Tuning an antibody against the antitoxin HigA

Our target is HigA from Eubacteriales, the antitoxin of a bacterial toxin-antitoxin pair. The site is built from helices and the loops between them, and it is largely polar, with arginines and lysines around a small hydrophobic patch.

Here is the target sequence, which may be one domain of the protein: MDDLKRHLQESLNDPAFRKVWAETEPEYQVVRQLIATRLNKGLTQKELAKLVGTTQSTIARIENGGQNVSIRTLSKLASALESEVKITLQPR

The binder is an antibody Fv with a heavy chain, HC, and a light chain, LC. We start from this: VH: QVQLVQSGAEVKKPGSSVKVSCKASGGSFRNYGYHWVRQAPGQGLEWMGGIQPSEGDTDYNQRFKGRVTITADESTSTAYMELSSLRSEDTAVYYCARLNPSGDEENSLGYWGQGTLVTVSS VL: DIVMTQTPLSLSVTPGQPASISCRSSQSLLDFDDDNYLHWYLQKPGQSPQLLIYFASNRASGVPDRFSGSGSGTDFTLKISRVEAEDVGVYYCMQEVTDPPTFGQGTKLEIK

Modelled complex:
Amino acid sequence: MDDLKRHLQESLNDPAFRKVWAETEPEYQVVRQLIATRLNKGLTQKELAKLVGTTQSTIARIENGGQNVSIRTLSKLASALESEVKITLQPR
Amino acid sequence: QVQLVQSGAEVKKPGSSVKVSCKASGGSFRNYGYHWVRQAPGQGLEWMGGIQPSEGDTDYNQRFKGRVTITADESTSTAYMELSSLRSEDTAVYYCARLNPSGDEENSLGYWGQGTLVTVSS
Amino acid sequence: DIVMTQTPLSLSVTPGQPASISCRSSQSLLDFDDDNYLHWYLQKPGQSPQLLIYFASNRASGVPDRFSGSGSGTDFTLKISRVEAEDVGVYYCMQEVTDPPTFGQGTKLEIK
């Protein structure tokens, strides 16, 4: 377990932090998978932008977490990356 | 806080080149795009081009393609714009700006340098 | 390139009165994610431009609520409900839906 993961685990002992984390974690994970998928395809942000008909700065904002990405928008990005979106809701 | 500090004013002769620097502080440099916008005296704003340091990508307004070169130095957190074959019409204030999709800012040009006056005269 | 047309090009307003600035684009600014990529900037005398409104209707941090933006597609409006002396400057709309980003010609707002 690296230092970052250990610090996160200790922070999750705080109920206030856990609440904020749970509210934001899915968006963070979607963005991480988007970045990873784009990089695995060997595409720059500019190249992905051309495939979906937007600008590089828009892709950068999406990947930097600056926009709330709808499922519809995510599907368009995934299609451009020749990828599928699978979403699972997990009971707690 | 991100601050963009530009190099000082310059006076240039027609036909020469100018290189304006834009040093970023207070944040990650390589993850954000840096753009150049100019404003001639009494005129509006004109986008010249930009660079994404982490991707190494540049983009230029076609009206300046061939005369503008935009670069970045990650070791000094500094973006550069070089304009060649200067003409009197290039007299303007040159701004650098961070085109940033950050969630806290959610804007394309949320951070601006102070501007650099370039005067082209014989 | 998308042409951005602002009207009026100049406004003279008595303090406390409303002001309205129109921005029209030659093409729709609605992008693949269903947002309008239209931003408004204010350049106060002697200063760098500062962001006022992003994505047509969202106020940037620190911008007073007397500023509001509206519109969609090709027609956009910036409104100031009650003009104050500090609102003097040149207002620009800008699109970033396609490259290159382009600005309107500017609207100069003066007091009086």

Numbering runs sequentially along each chain, and binder residues carry their chain label. Every structure and outcome here is computed rather than measured.

At the outset, acidic binder residues form salt bridges with the target's arginines: HC E55 with R38, LC D34 with R72 and LC E96 with R61. LC F32 lies against target V52, T54, T73, K76 and L77. We compare each variant with the best so far, which we call the working design.

We begin with HC P101K, which is expected to leave affinity for the target intact. The proline, in CDR-H3, only grazes target R61, and the lysine finds no lasting partner. HC Q52 also loses its contact with target Q56, at no evident cost. We keep the proline.

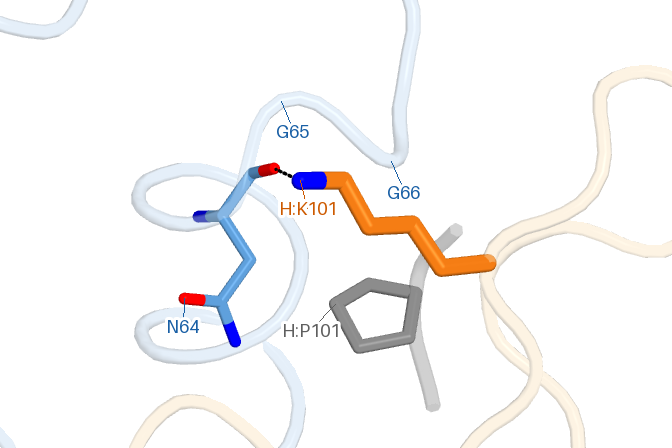
HC P101K near target N64, G65 and G66, with the old binder laid onto the new pose, the old side chain gray, the new one orange and target residues blue. Here and below, any dashes link polar atoms that lie close in one sampled model; the discussion ignores those that don't recur across predictions.

For HC P101H, the call is that predicted binding is flat. The histidine cannot be placed reliably, so we cannot say what replaces the light touch on target R61. Since quite different side chains rank alike, this one probably contributes little at this stage. The working design stands.

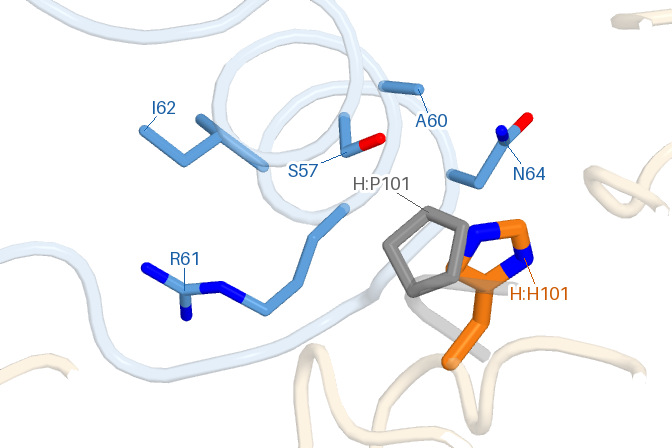
HC P101H with target S57, A60, R61, I62 and N64.

For the variant with HC D59G and LC F55W, predicted affinity declines. The CDR-H2 aspartate was just within reach of target K46, and the CDR-L2 phenylalanine brushed target R61 and Q67. Neither replacement is modelled with confidence. Losing a charge near lysine could hurt, as could fitting in a larger ring, but we cannot separate the two, and we keep neither.

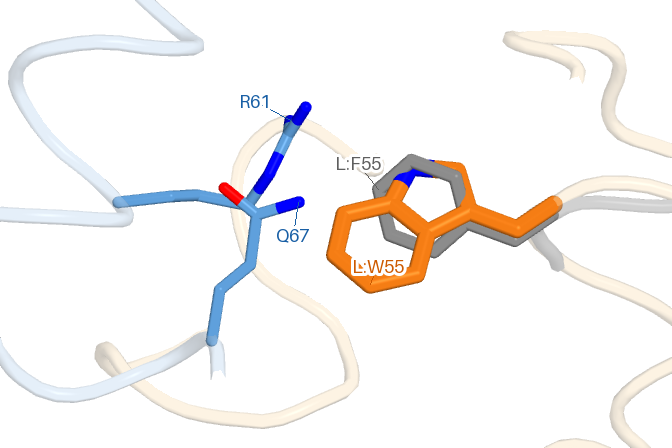
LC F55W near target R61 and Q67, with the variant laid onto the earlier design's pose.

Next is LC T98H, and the verdict is a predicted loss. This CDR-L3 threonine sits at the edge of target T55. A bulkier imidazole may fit poorly there, though its position is too uncertain to show that. Threonine stays.

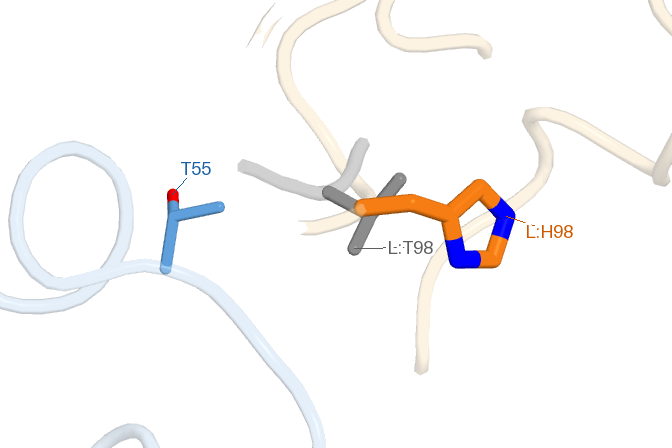
LC T98H beside target T55.

Set HC Y32H with HC Q52Y against the working design, and modelled binding is stronger. In CDR-H2, glutamine rested on target Q56 alone, whereas tyrosine covers Q56, S57 and A60. In CDR-H1, the old tyrosine skimmed target N64, and the histidine holds no steady contact here. A broad ring lying along the helix is the likelier explanation, but the substitutions come together and share the credit. We carry both forward.

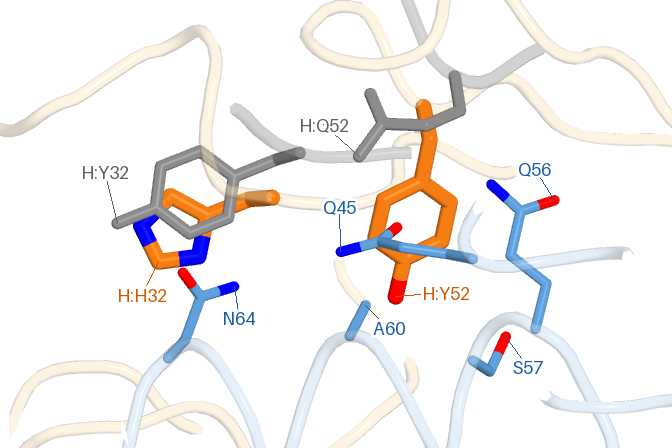
HC Q52Y and HC Y32H with target Q45, Q56, S57, A60 and N64.

LC T98S is expected to leave affinity about where it is. Serine grazes target T55 just as threonine did. Elsewhere, LC D31 settles against target T54 and LC E96 gains a hydrogen bond to target S57, with no net benefit. Given the histidine result, this position seems to suit a small side chain. We stay with threonine.

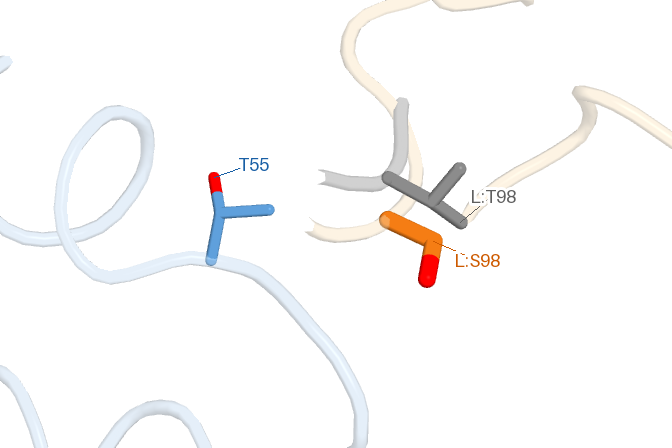
LC T98S beside target T55.

The call for HC S102G with LC F55P is that predicted binding is down. The CDR-H3 serine lightly touched target G66, as the phenylalanine did target R61 and Q67, and neither new residue has a dependable position. Glycine loosens a backbone and proline restricts one, so either might disturb its loop, but the contacts don't settle it. We drop both.

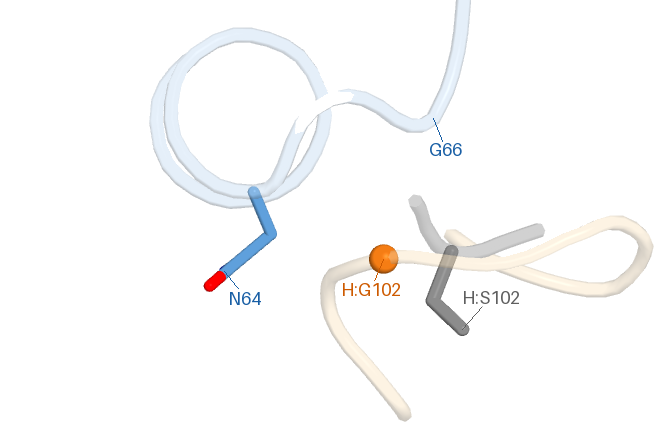
HC S102G near target N64 and G66.

With LC D34Q and LC F55T, computed affinity declines. The CDR-L1 aspartate formed a salt bridge with target R72, which neutral glutamine cannot reproduce, and threonine removes the ring near target R61 and Q67. Both replacements are placed uncertainly. Notice that each design altering LC F55 has fared worse, though always with a second substitution that could be responsible. The working design is unchanged.

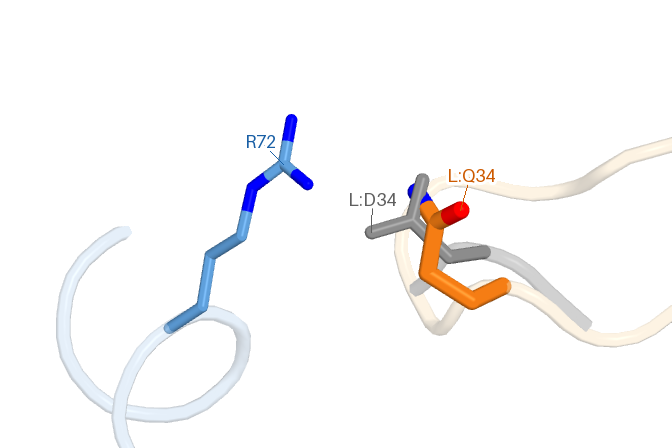
LC D34Q with target R72.

Now LC D31G, where the verdict is a predicted gain. This CDR-L1 aspartate made a hydrogen bond to target T54, and glycine makes no persistent contact, so the contacts alone don't explain the result. Perhaps the bond did not repay the cost of stripping water from a carboxylate, or perhaps glycine relaxes a loop crowded with aspartates. The glycine joins the working design.

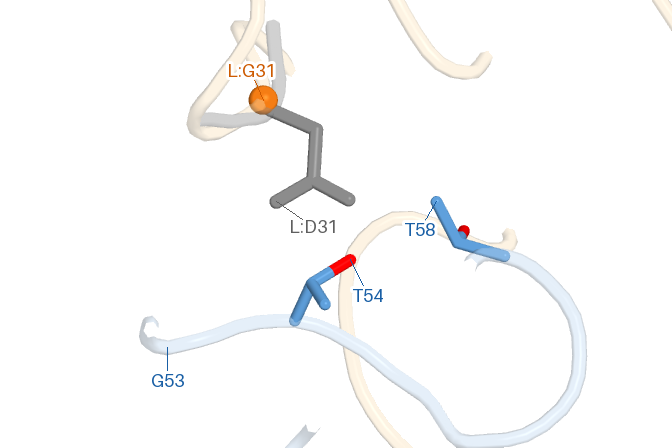
LC D31G with target G53, T54 and T58.

Against that design, HC Y52L with HC D57E is predicted to be weaker. Tyrosine lay across target Q56 and S57, while leucine only skims Q45 and Q56. In the same loop, the longer glutamate reaches target T44 in place of the aspartate's faint contacts with K46 and Q56. Losing the ring is a plausible cause, although this pair doesn't isolate it. Neither is kept.

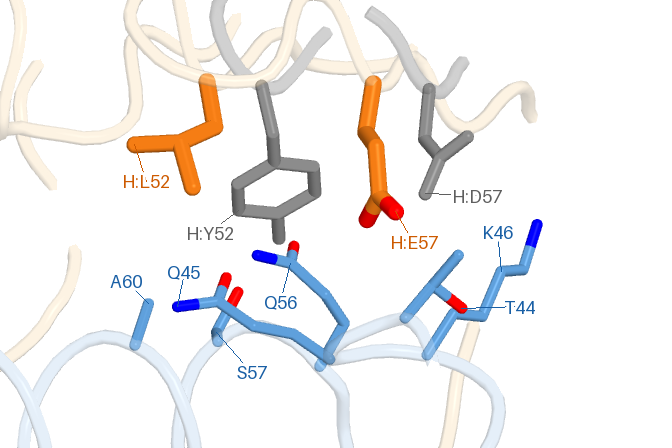
HC Y52L and HC D57E with target T44, Q45, K46, Q56, S57 and A60.

HC N100G is expected to raise affinity. The CDR-H3 asparagine pressed against target S57 and hydrogen-bonded to it, while glycine merely brushes target R61. The gains appear on the other chain, where LC Y37 regains its hydrogen bond to target Q67 and LC F55 closes against that same residue. Removing the side chain may let the neighbouring loops seat better. We carry it forward.

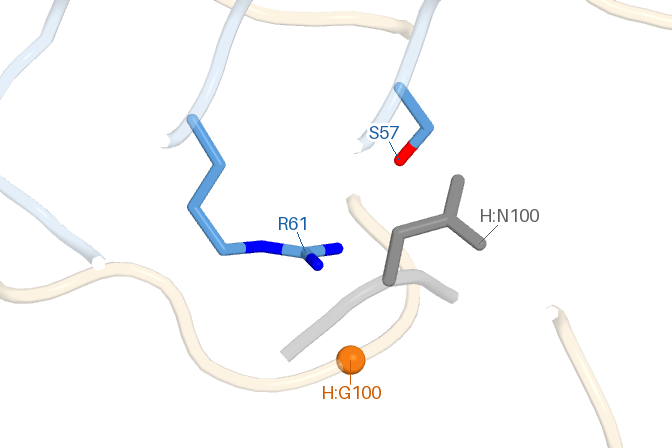
HC N100G with target S57 and R61.

For LC D33N with LC D34P, the call is that predicted binding is far down. The asparagine stays against target T73 and trades a hydrogen bond to Q67 for bonds to S70, T73 and the backbone of N68 and S70. The proline gives up the salt bridge with target R72 and scarcely reaches S70 and T73. LC D35 and LC Y37 pick up contacts with target Q67, but LC F32 loses its backbone hydrogen bond to target K76, now just leaning on it, and HC Y52 loses its bond to the backbone of target S57. The new bonds apparently cannot make up for the lost charges and a possibly distorted CDR-L1. We keep both aspartates.

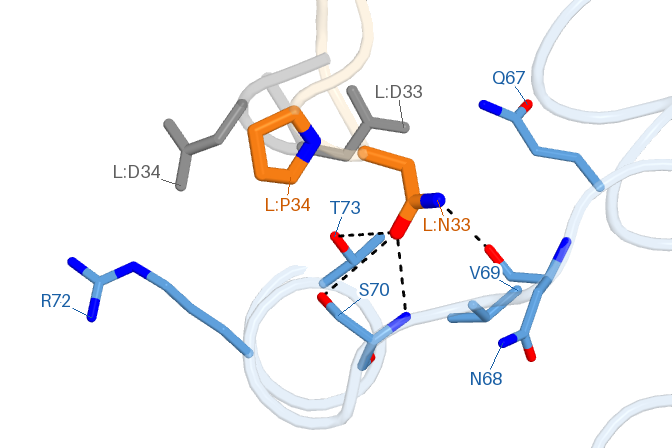
LC D33N and LC D34P with target Q67, N68, S70, R72 and T73.

For the LC Y37F variant, predicted affinity falls sharply. This CDR-L1 substitution removes only a hydroxyl. The ring still rests on target T58, but the hydrogen bond to target Q67 is gone. So are the contacts of LC F55 with target Q67, HC P101 with target R61 and HC D57 with target Q56, although LC F32 gains one with target K76. That spread suggests the hydroxyl helps align the whole interface. Tyrosine stays.

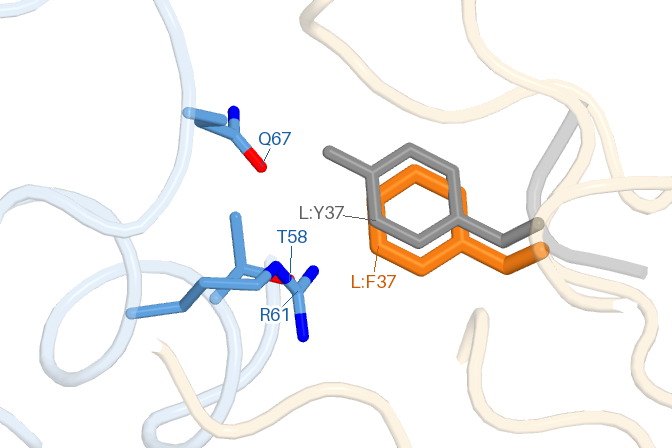
LC Y37F with target T58, R61 and Q67.

Take HC Y52R, and the verdict is a predicted loss. Tyrosine covered target Q56, S57 and A60 and bonded to the S57 backbone, whereas arginine retains only A60. Nearby, HC E55 loses contacts with target T44 and Q45, and HC D57 comes away from Q56. As with glutamine and leucine, the inference is that this side chain cannot match a flat ring on that helix. We keep the tyrosine.

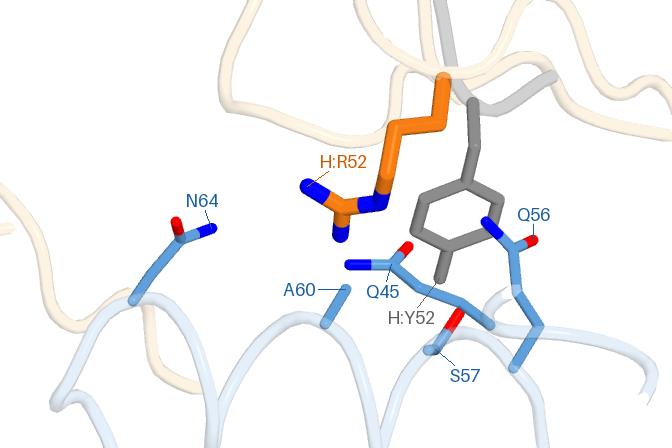
HC Y52R with target Q45, Q56, S57, A60 and N64.

Compared with the working design, HC G100S is modelled as weaker. Glycine just reached target R61, and serine has no stable partner. LC F32 gains contacts with target T58 and I62, and LC F55 shifts from target Q67 to R61, but HC P101 leaves R61 and LC Y37 loses its bond to Q67. That bond was also missing just before glycine replaced asparagine, so even a small side chain here may unsettle the fit. Glycine stays.

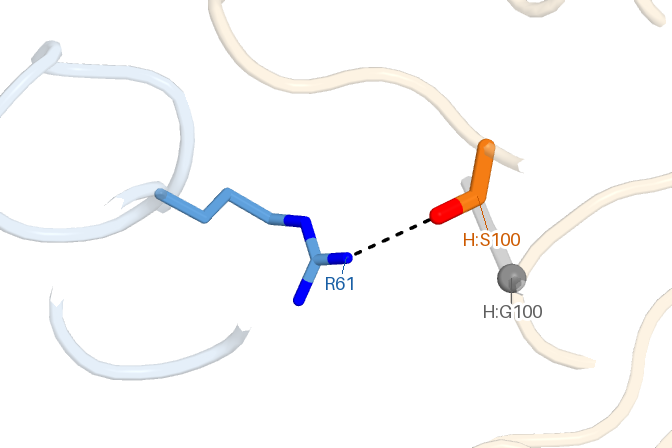
HC G100S beside target R61.

The best design overall therefore carries HC Y32H, HC Q52Y, HC N100G and LC D31G. Its predicted binding is far better than that of the start, with moderate confidence in the modelled interface. Here is its sequence: VH: QVQLVQSGAEVKKPGSSVKVSCKASGGSFRNHGYHWVRQAPGQGLEWMGGIYPSEGDTDYNQRFKGRVTITADESTSTAYMELSSLRSEDTAVYYCARLGPSGDEENSLGYWGQGTLVTVSS VL: DIVMTQTPLSLSVTPGQPASISCRSSQSLLGFDDDNYLHWYLQKPGQSPQLLIYFASNRASGVPDRFSGSGSGTDFTLKISRVEAEDVGVYYCMQEVTDPPTFGQGTKLEIK

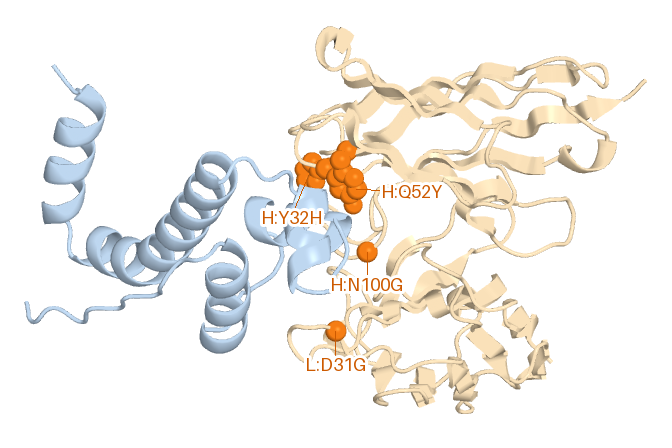
The whole final complex, with the target pale blue, the binder pale orange and the side chains that differ from the start as orange spheres.

So what does HigA want from a binder? The predictions favor acidic side chains facing its arginines, with HC E55 at target R38, LC D34 at R72 and LC E96 at R61. They favor tyrosine at HC 52, spread over target Q56, S57 and A60, and tyrosine at LC 37, whose hydroxyl joins LC D33 in holding target Q67. LC F32 covers the hydrophobic patch, though like HC E55 and LC E96 it is never varied, and in the final model HC H32 hydrogen-bonds to target N64.

They also favor glycine at HC 100 and LC 31, even at the price of a hydrogen bond, and a small side chain at LC 98. They argue against replacing either interface tyrosine, against stripping the charges from LC 33 and LC 34 together and, more tentatively, against altering LC F55.